The target is a DUF1330 domain-containing protein from Pseudomonadota.

Target sequence: MSAYVIMFRDSTHDPEGLKTYAELALRAPSAKIELVASSKLGRHRVLEGDTIEAAVILRFPEWEDALEWYESPEYQAARKHRLASGTFRAVLIEGMPAGAGE

Starting antibody Fv, with VH and VL each numbered sequentially: VH: EVQLQQSGPELVKPGASVKMSCKASGYTFTDSLMHWNKQSHGKSLEWIGYIDPDDGYTGYNHKFKGKATLTVDKSSSTAYMDVRTLTSEDSAVYYCGRSKDLILDYWGQGTTLTVSS VL: DVLMTQTPLSLPVSLGDQASISCRSSQTVLSFFGDFLLEWYLQKPGQSPKLLIYKVSNRASGVPDRFSGSGSGTDFTLKISRVEAEDLGVYYCFQSVKLPFTFGGGTKLEIK

The predicted pose of the binder on its target:
Amino acid sequence: MSAYVIMFRDSTHDPEGLKTYAELALRAPSAKIELVASSKLGRHRVLEGDTIEAAVILRFPEWEDALEWYESPEYQAARKHRLASGTFRAVLIEGMPAGAGE
Amino acid sequence: EVQLQQSGPELVKPGASVKMSCKASGYTFTDSLMHWNKQSHGKSLEWIGYIDPDDGYTGYNHKFKGKATLTVDKSSSTAYMDVRTLTSEDSAVYYCGRSKDLILDYWGQGTTLTVSS
Amino acid sequence: DVLMTQTPLSLPVSLGDQASISCRSSQTVLSFFGDFLLEWYLQKPGQSPKLLIYKVSNRASGVPDRFSGSGSGTDFTLKISRVEAEDLGVYYCFQSVKLPFTFGGGTKLEIK
């Protein structure tokens, strides 16, 4: 079953640190990541709760693929720069089987 | 002011290895990634891989894993690419290129490799 | 791998014409930070490639304003409003979002 990482960027105080994050994140195993939605590609509107700067939804073929990426030493090294540079929230959600909810 | 000066042309026999260089100037060598690209005669560009000069970390195009090896010498601000087990398919112009913020903004002049028996 | 498809492969023009070059990616080139990492390079005969446009629409230093880039998602366009002789060569699009980074096949801009 697919899995989804939903990540919000709530604020940024160090834009240069996010550039460092981007370069280091290249090292992480990203072959299985599919970008499904992005507030920069489309629009976003906060319906409830606090404002956000950006949001993304990443899809993985399996739950374990998302963990392999997120917990990889390469991604965790990049993540330190992301977390030092702004405020983020992230959640991993298991997807539904194909045809579920039909 | 950013300059990437590549080593001269190489004529080598099949089965040999070659090591080409790319000397950087005009910026802090360890602050940018160094990329390598291949262009066979009359064909498009192929990305080979990159190296981070700060810690030596490399990322390779799967097509070139085991074929190309990227290294750096921080003290001379020089990047190297070793291409092994040469065949005629390796004959190409090879470019180094610097990236900042993932933008490949400066290229070397190219090193022509000819693999001929 | 992200496949970058350029059209046309060859674009014959007269000087002063408008030129338009298309690049289509097999998947989005949107980074996690909301930038499209889609670049255009010009390789003049006997020269190395030179950066022309970065992040879809930003001209590199010294690039004339007759060059413009546009697009989003998977479809991108480079336009030259009035072609000059110095613009002749091969144009490549490039994505730097997903490893391996990939170039388009090239579009040769040449005089009719």

All structures and changes in binding described here are computed predictions, and none has been measured.

Problem: VH D52, in CDR-H2, forms a salt bridge with R27 on a target helix. What happens with VH D52E?

Solution: The predicted effect is negative, and the mutant cannot be placed on the target with confidence. Glutamate keeps the charge but adds a methylene, so the salt bridge may depend on aspartate's shorter reach. The starting Fv remains the working design.

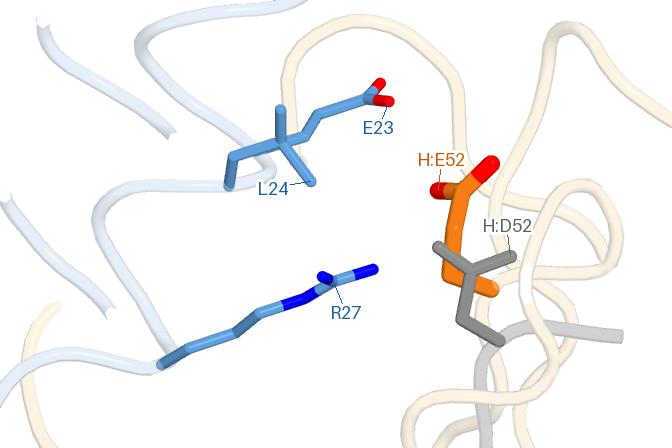
VH D52E near target E23, L24 and R27, with the old side chain in gray, the new one in orange and target residues in blue. In every panel, a dashed line is a polar contact in that particular model; the text goes by what most predictions agree on, which may be fewer bonds.

Problem: VH D55, in the same loop, also pairs with target R27. How does VH D55N fare?

Solution: It ranks lower, with no reliable binding pose. Asparagine is about the same size as aspartate but neutral, which suggests that the charge matters here.

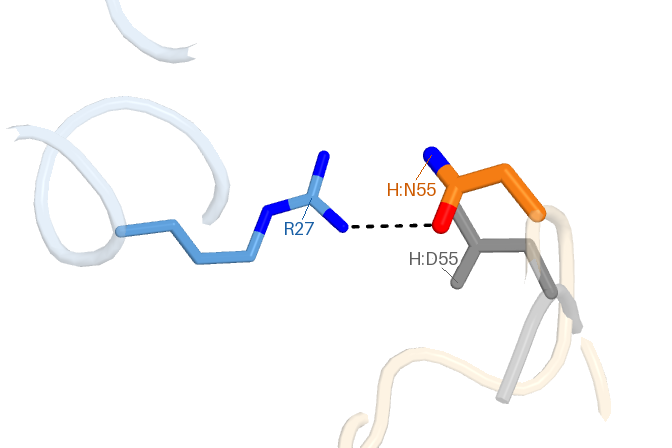
VH D55N and target R27.

Problem: VH Y57, also in CDR-H2, lies against target R27 and hydrogen bonds to its backbone. What does VH Y57V do?

Solution: The mutant underperforms in silico, and its placement is uncertain. Valine has neither a broad ring to lay against the arginine nor a hydroxyl, and either loss could contribute.

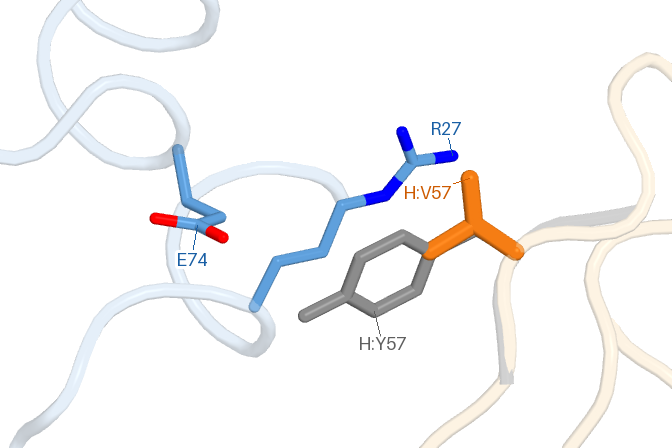
VH Y57V overlaid on the earlier design's pose, with target R27 and E74.

Problem: VL F101, in CDR-L3, rests on L26 of the target helix. What follows from VL F101A?

Solution: This is a poorer predicted binder, without a dependable pose. Cutting the ring back to a methyl group probably removes hydrophobic cover from the target's leucine.

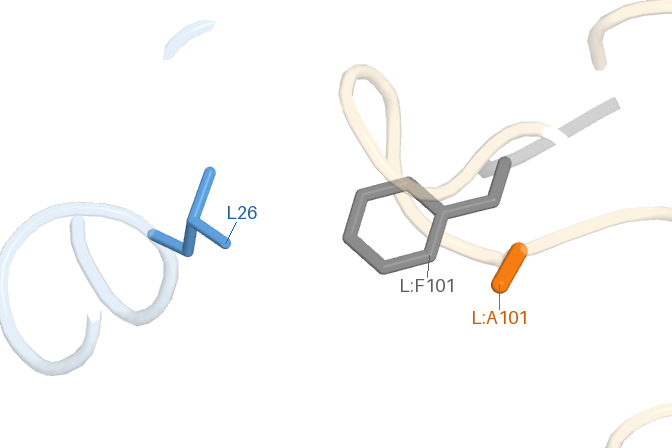
VL F101A and target L26.

Problem: VH Y50, in CDR-H2, only grazes target L26 and R27. How does VH Y50W compare?

Solution: It ranks lower, and no convincing complex emerges. The larger indole may crowd its neighbors, though the slight original contact gives little to go on.

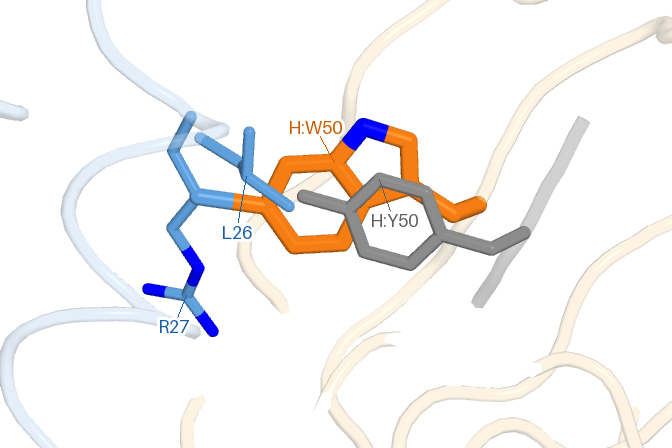
VH Y50W with target L26 and R27.

Problem: VH D52G removes a side chain that pairs with target R27. What is the effect?

Solution: The predicted effect is negative, again with an unresolved pose. Glycine cannot form the salt bridge and may loosen the loop. Together with VH D52E, this points to a need for both charge and the right length.

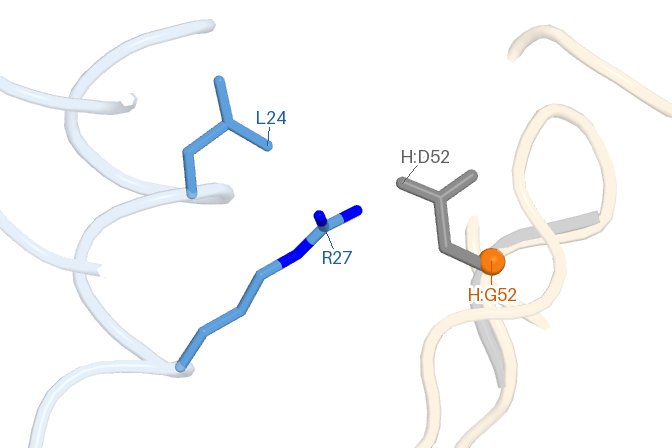
VH D52G overlaid on the earlier design's pose, with target L24 and R27.

Problem: VL L99, in CDR-L3, makes only glancing contact with target L26. What comes of VL L99F?

Solution: The mutant underperforms in silico and has no trustworthy pose. A rigid ring may fit less easily than leucine, but the contacts do not establish a cause. The working design is still the starting Fv.

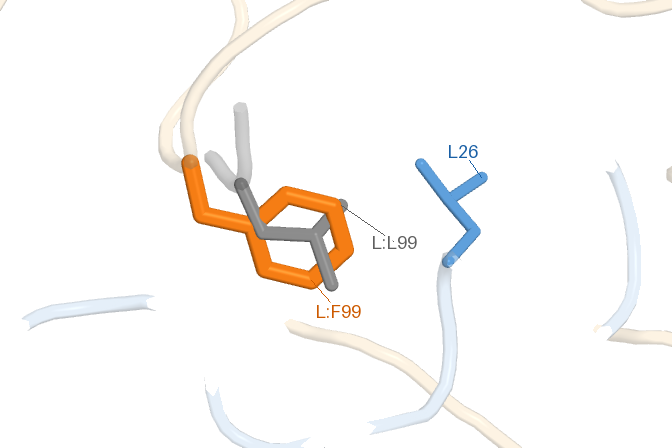
VL L99F and target L26.

Problem: VL F32, in CDR-L1, sits against L58 on a target strand. What happens with VL F32P?

Solution: It is a far better predicted binder and becomes the working design. Proline keeps the contact with target L58, while its neighbor changes partners. VL F33 leaves target A22, settles against M7 and V56, and makes a backbone hydrogen bond to R9. Proline restricts the backbone, so it plausibly holds the loop in a shape that presents the neighboring ring more favorably.

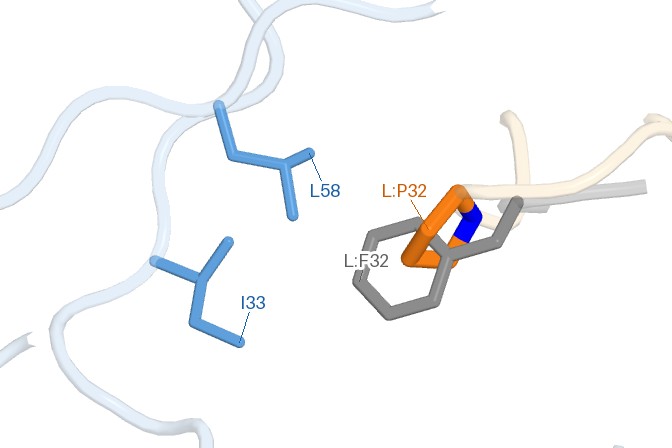
VL F32P with target I33 and L58.

Problem: With VL P32 in place, VH D52 still forms its salt bridge to target R27. How does VH D52E fare in this background?

Solution: It ranks far lower, and the model cannot settle on a pose. The change in CDR-L1 has apparently not made the longer acid any easier to accommodate in CDR-H2.

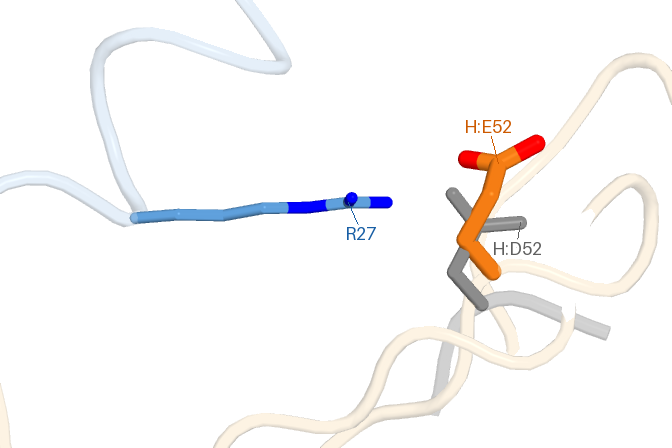
VH D52E and target R27.

Problem: VH Y57F removes the hydroxyl from the tyrosine that leans on target R27 and hydrogen bonds to its backbone. What does that do?

Solution: The predicted effect is strongly negative. The ring still meets target R27 and now touches E74, but the hydrogen bond is gone. So is the one between the VL F33 backbone and target R9. An aromatic ring alone seems insufficient, perhaps because the hydroxyl suits these polar surroundings.

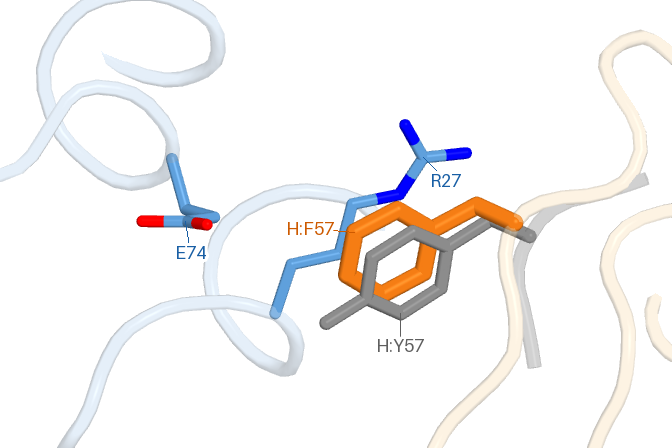
VH Y57F with target R27 and E74.

Problem: In the working design, VH D101 of CDR-H3 lies against target K19 and hydrogen bonds to E23 through its backbone. What about VH D101H?

Solution: The mutant is a much poorer predicted binder. Histidine retains both interactions, so the contacts do not explain the drop. A bulkier side chain may simply be awkward so close to the helix.

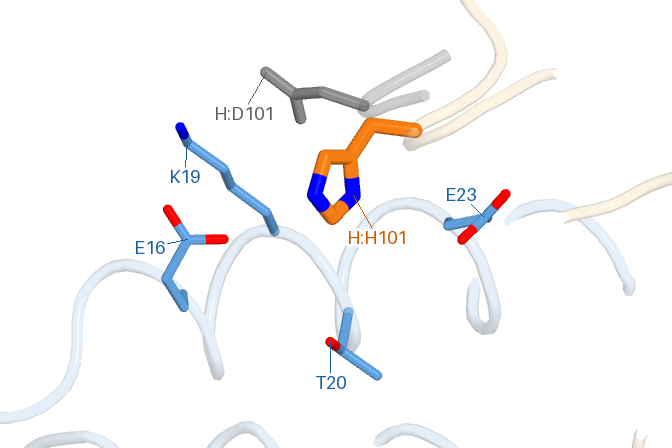
VH D101H with target E16, K19, T20 and E23.

Problem: VH D52A swaps an acidic partner of target R27 for a methyl group. Where does it rank?

Solution: It ranks far below the working design, with no credible pose. Alanine is less flexible than glycine but equally unable to pair with arginine, which strengthens the case that a well-placed carboxylate is needed.

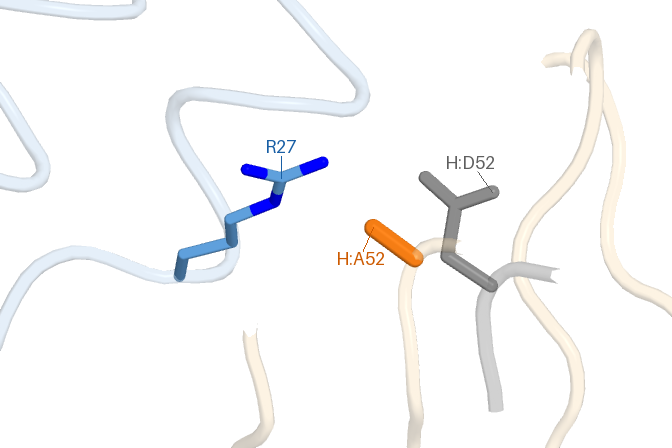
VH D52A and target R27.

Problem: VH D101 touches target K19 and bonds to E23 through its backbone. What is the result of VH D101G?

Solution: It outperforms the working design in silico and is carried forward. Glycine gives up target K19 but keeps the backbone bond to E23. VH L33 now contacts target E23, and VH Y50 and VL L99 close in on L26. Several hydrogen bonds disappear: VH Y57 to target R27, VL F33 to R9, and VL K98 to I33.

Removing the side chain may let the helix sit closer, which would also fit the histidine result, and it takes an acid away from the vicinity of target E23. Since this mutant gains without the VH Y57 hydrogen bond, that bond may not be the whole reason tyrosine is preferred.

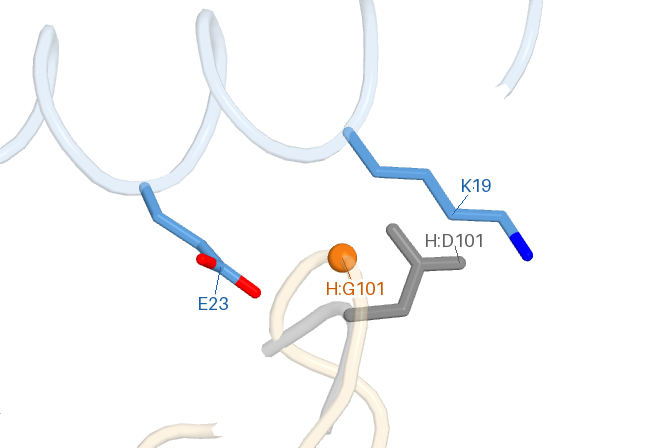
VH D101G with target K19 and E23.

Problem: VL G34, in CDR-L1, just brushes target S38, K40 and V56. How does VL G34S perform?

Solution: The predicted effect is positive, and the mutation joins VL F32P and VH D101G in the working design. Serine itself only skims target A22, but the contacts around it shift. VL F33 trades target M7 and F88 for A25 and W69, VL D35 comes to rest against K40, and VH Y50 loses its packing on L26. The benefit probably comes from serine favoring a different loop shape, since it makes so little contact of its own.

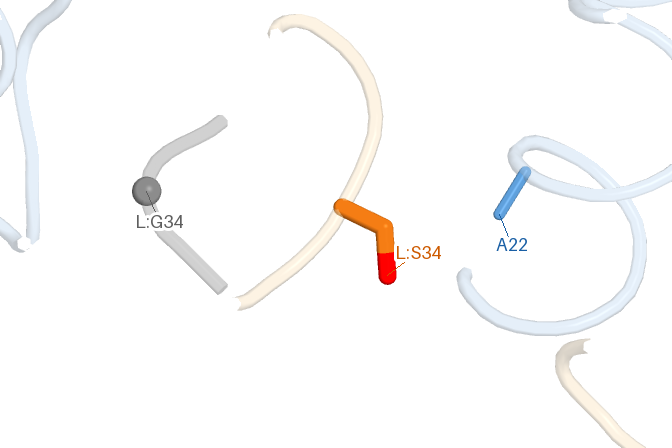
VL G34S and target A22, with the previous binder overlaid on the mutant's pose.

Problem: VH Y57 now packs against target R27 without a hydrogen bond. What happens with VH Y57Q?

Solution: The mutant underperforms by a wide margin in silico, and its pose is uncertain. Glutamine is polar but lacks the flat aromatic face. With valine and phenylalanine also ranking lower, the position seems to favor tyrosine's combination of ring and polar tip.

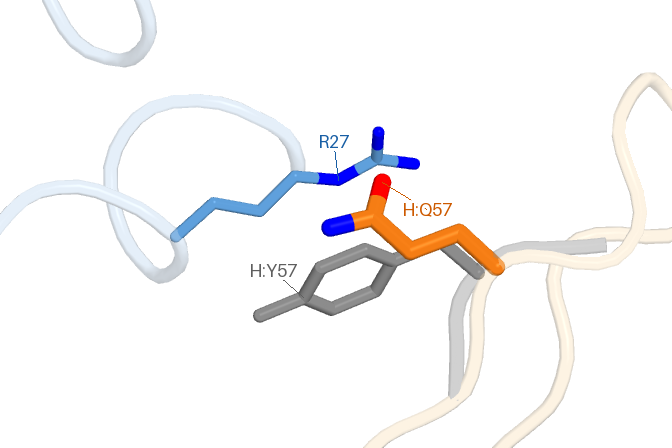
VH Y57Q overlaid on the earlier design's pose, with target R27.

Problem: VH L102, in CDR-H3, nestles against target E23 and L26. What does VH L102R do?

Solution: It is a far poorer predicted binder. Arginine contacts target A22 and L26 and hydrogen bonds to the A22 backbone, but it no longer packs on E23 and forms no salt bridge with it. In CDR-L1, VL F33 leaves target A25 and regains M7, while VL S34 replaces VL D35 against K40. The likely cost is placing a long, charged side chain on a largely nonpolar patch, which the new hydrogen bond does not repay.

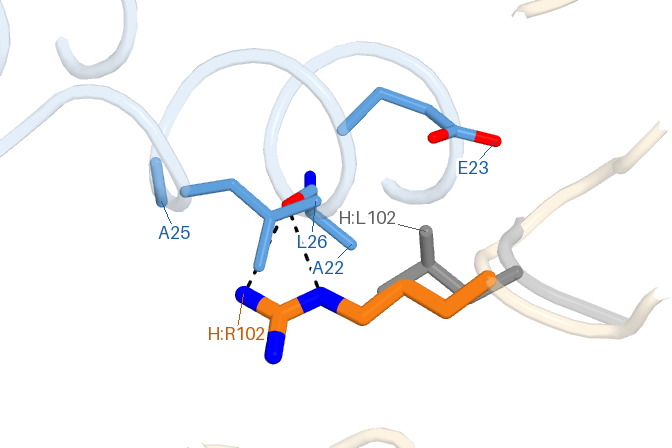
VH L102R with target A22, E23, A25 and L26.

The best design overall carries VH D101G and VL F32P/G34S. It is a far better predicted binder than the starting Fv, and its interface is modelled with confidence.

Final sequence: VH: EVQLQQSGPELVKPGASVKMSCKASGYTFTDSLMHWNKQSHGKSLEWIGYIDPDDGYTGYNHKFKGKATLTVDKSSSTAYMDVRTLTSEDSAVYYCGRSKGLILDYWGQGTTLTVSS VL: DVLMTQTPLSLPVSLGDQASISCRSSQTVLSPFSDFLLEWYLQKPGQSPKLLIYKVSNRASGVPDRFSGSGSGTDFTLKISRVEAEDLGVYYCFQSVKLPFTFGGGTKLEIK

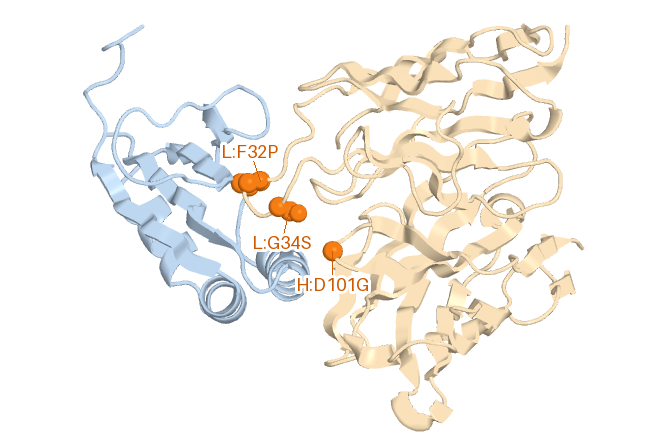
The final complex, with the target in pale blue, the binder in pale orange and the side chains that differ from the start as orange spheres.

The predictions favor a binder that surrounds target R27 with acids and a tyrosine. VH D52 and VH D55 supply the salt bridges, and VH Y57 lies against the arginine. Every substitution tried at these positions ranks lower, even the conservative ones.

Beside that charged site, target L26 appears to want hydrophobic partners, namely VH L102 and VL F101. Glycine is favored at VH 101, where the backbone bonds to target E23 and VH L33 packs against the same glutamate.

CDR-L1 carries the rest of the interface. VL F33 meets target Y21, A25 and W69, VL L30 covers L35 and L41, VL F36 also rests on L41, and VL D35 forms a salt bridge with K40. These residues are not mutated here, so their importance is inferred from their contacts. Around them, the predictions favor proline at VL 32 and serine at VL 34, probably for the shape they give the loop.

The changes to avoid, on these predictions, are lengthening or removing the acid at VH 52, neutralizing VH D55, replacing VH Y57, shrinking VL F101, putting arginine at VH 102, and adding bulk at VH 50, VH 101 or VL 99.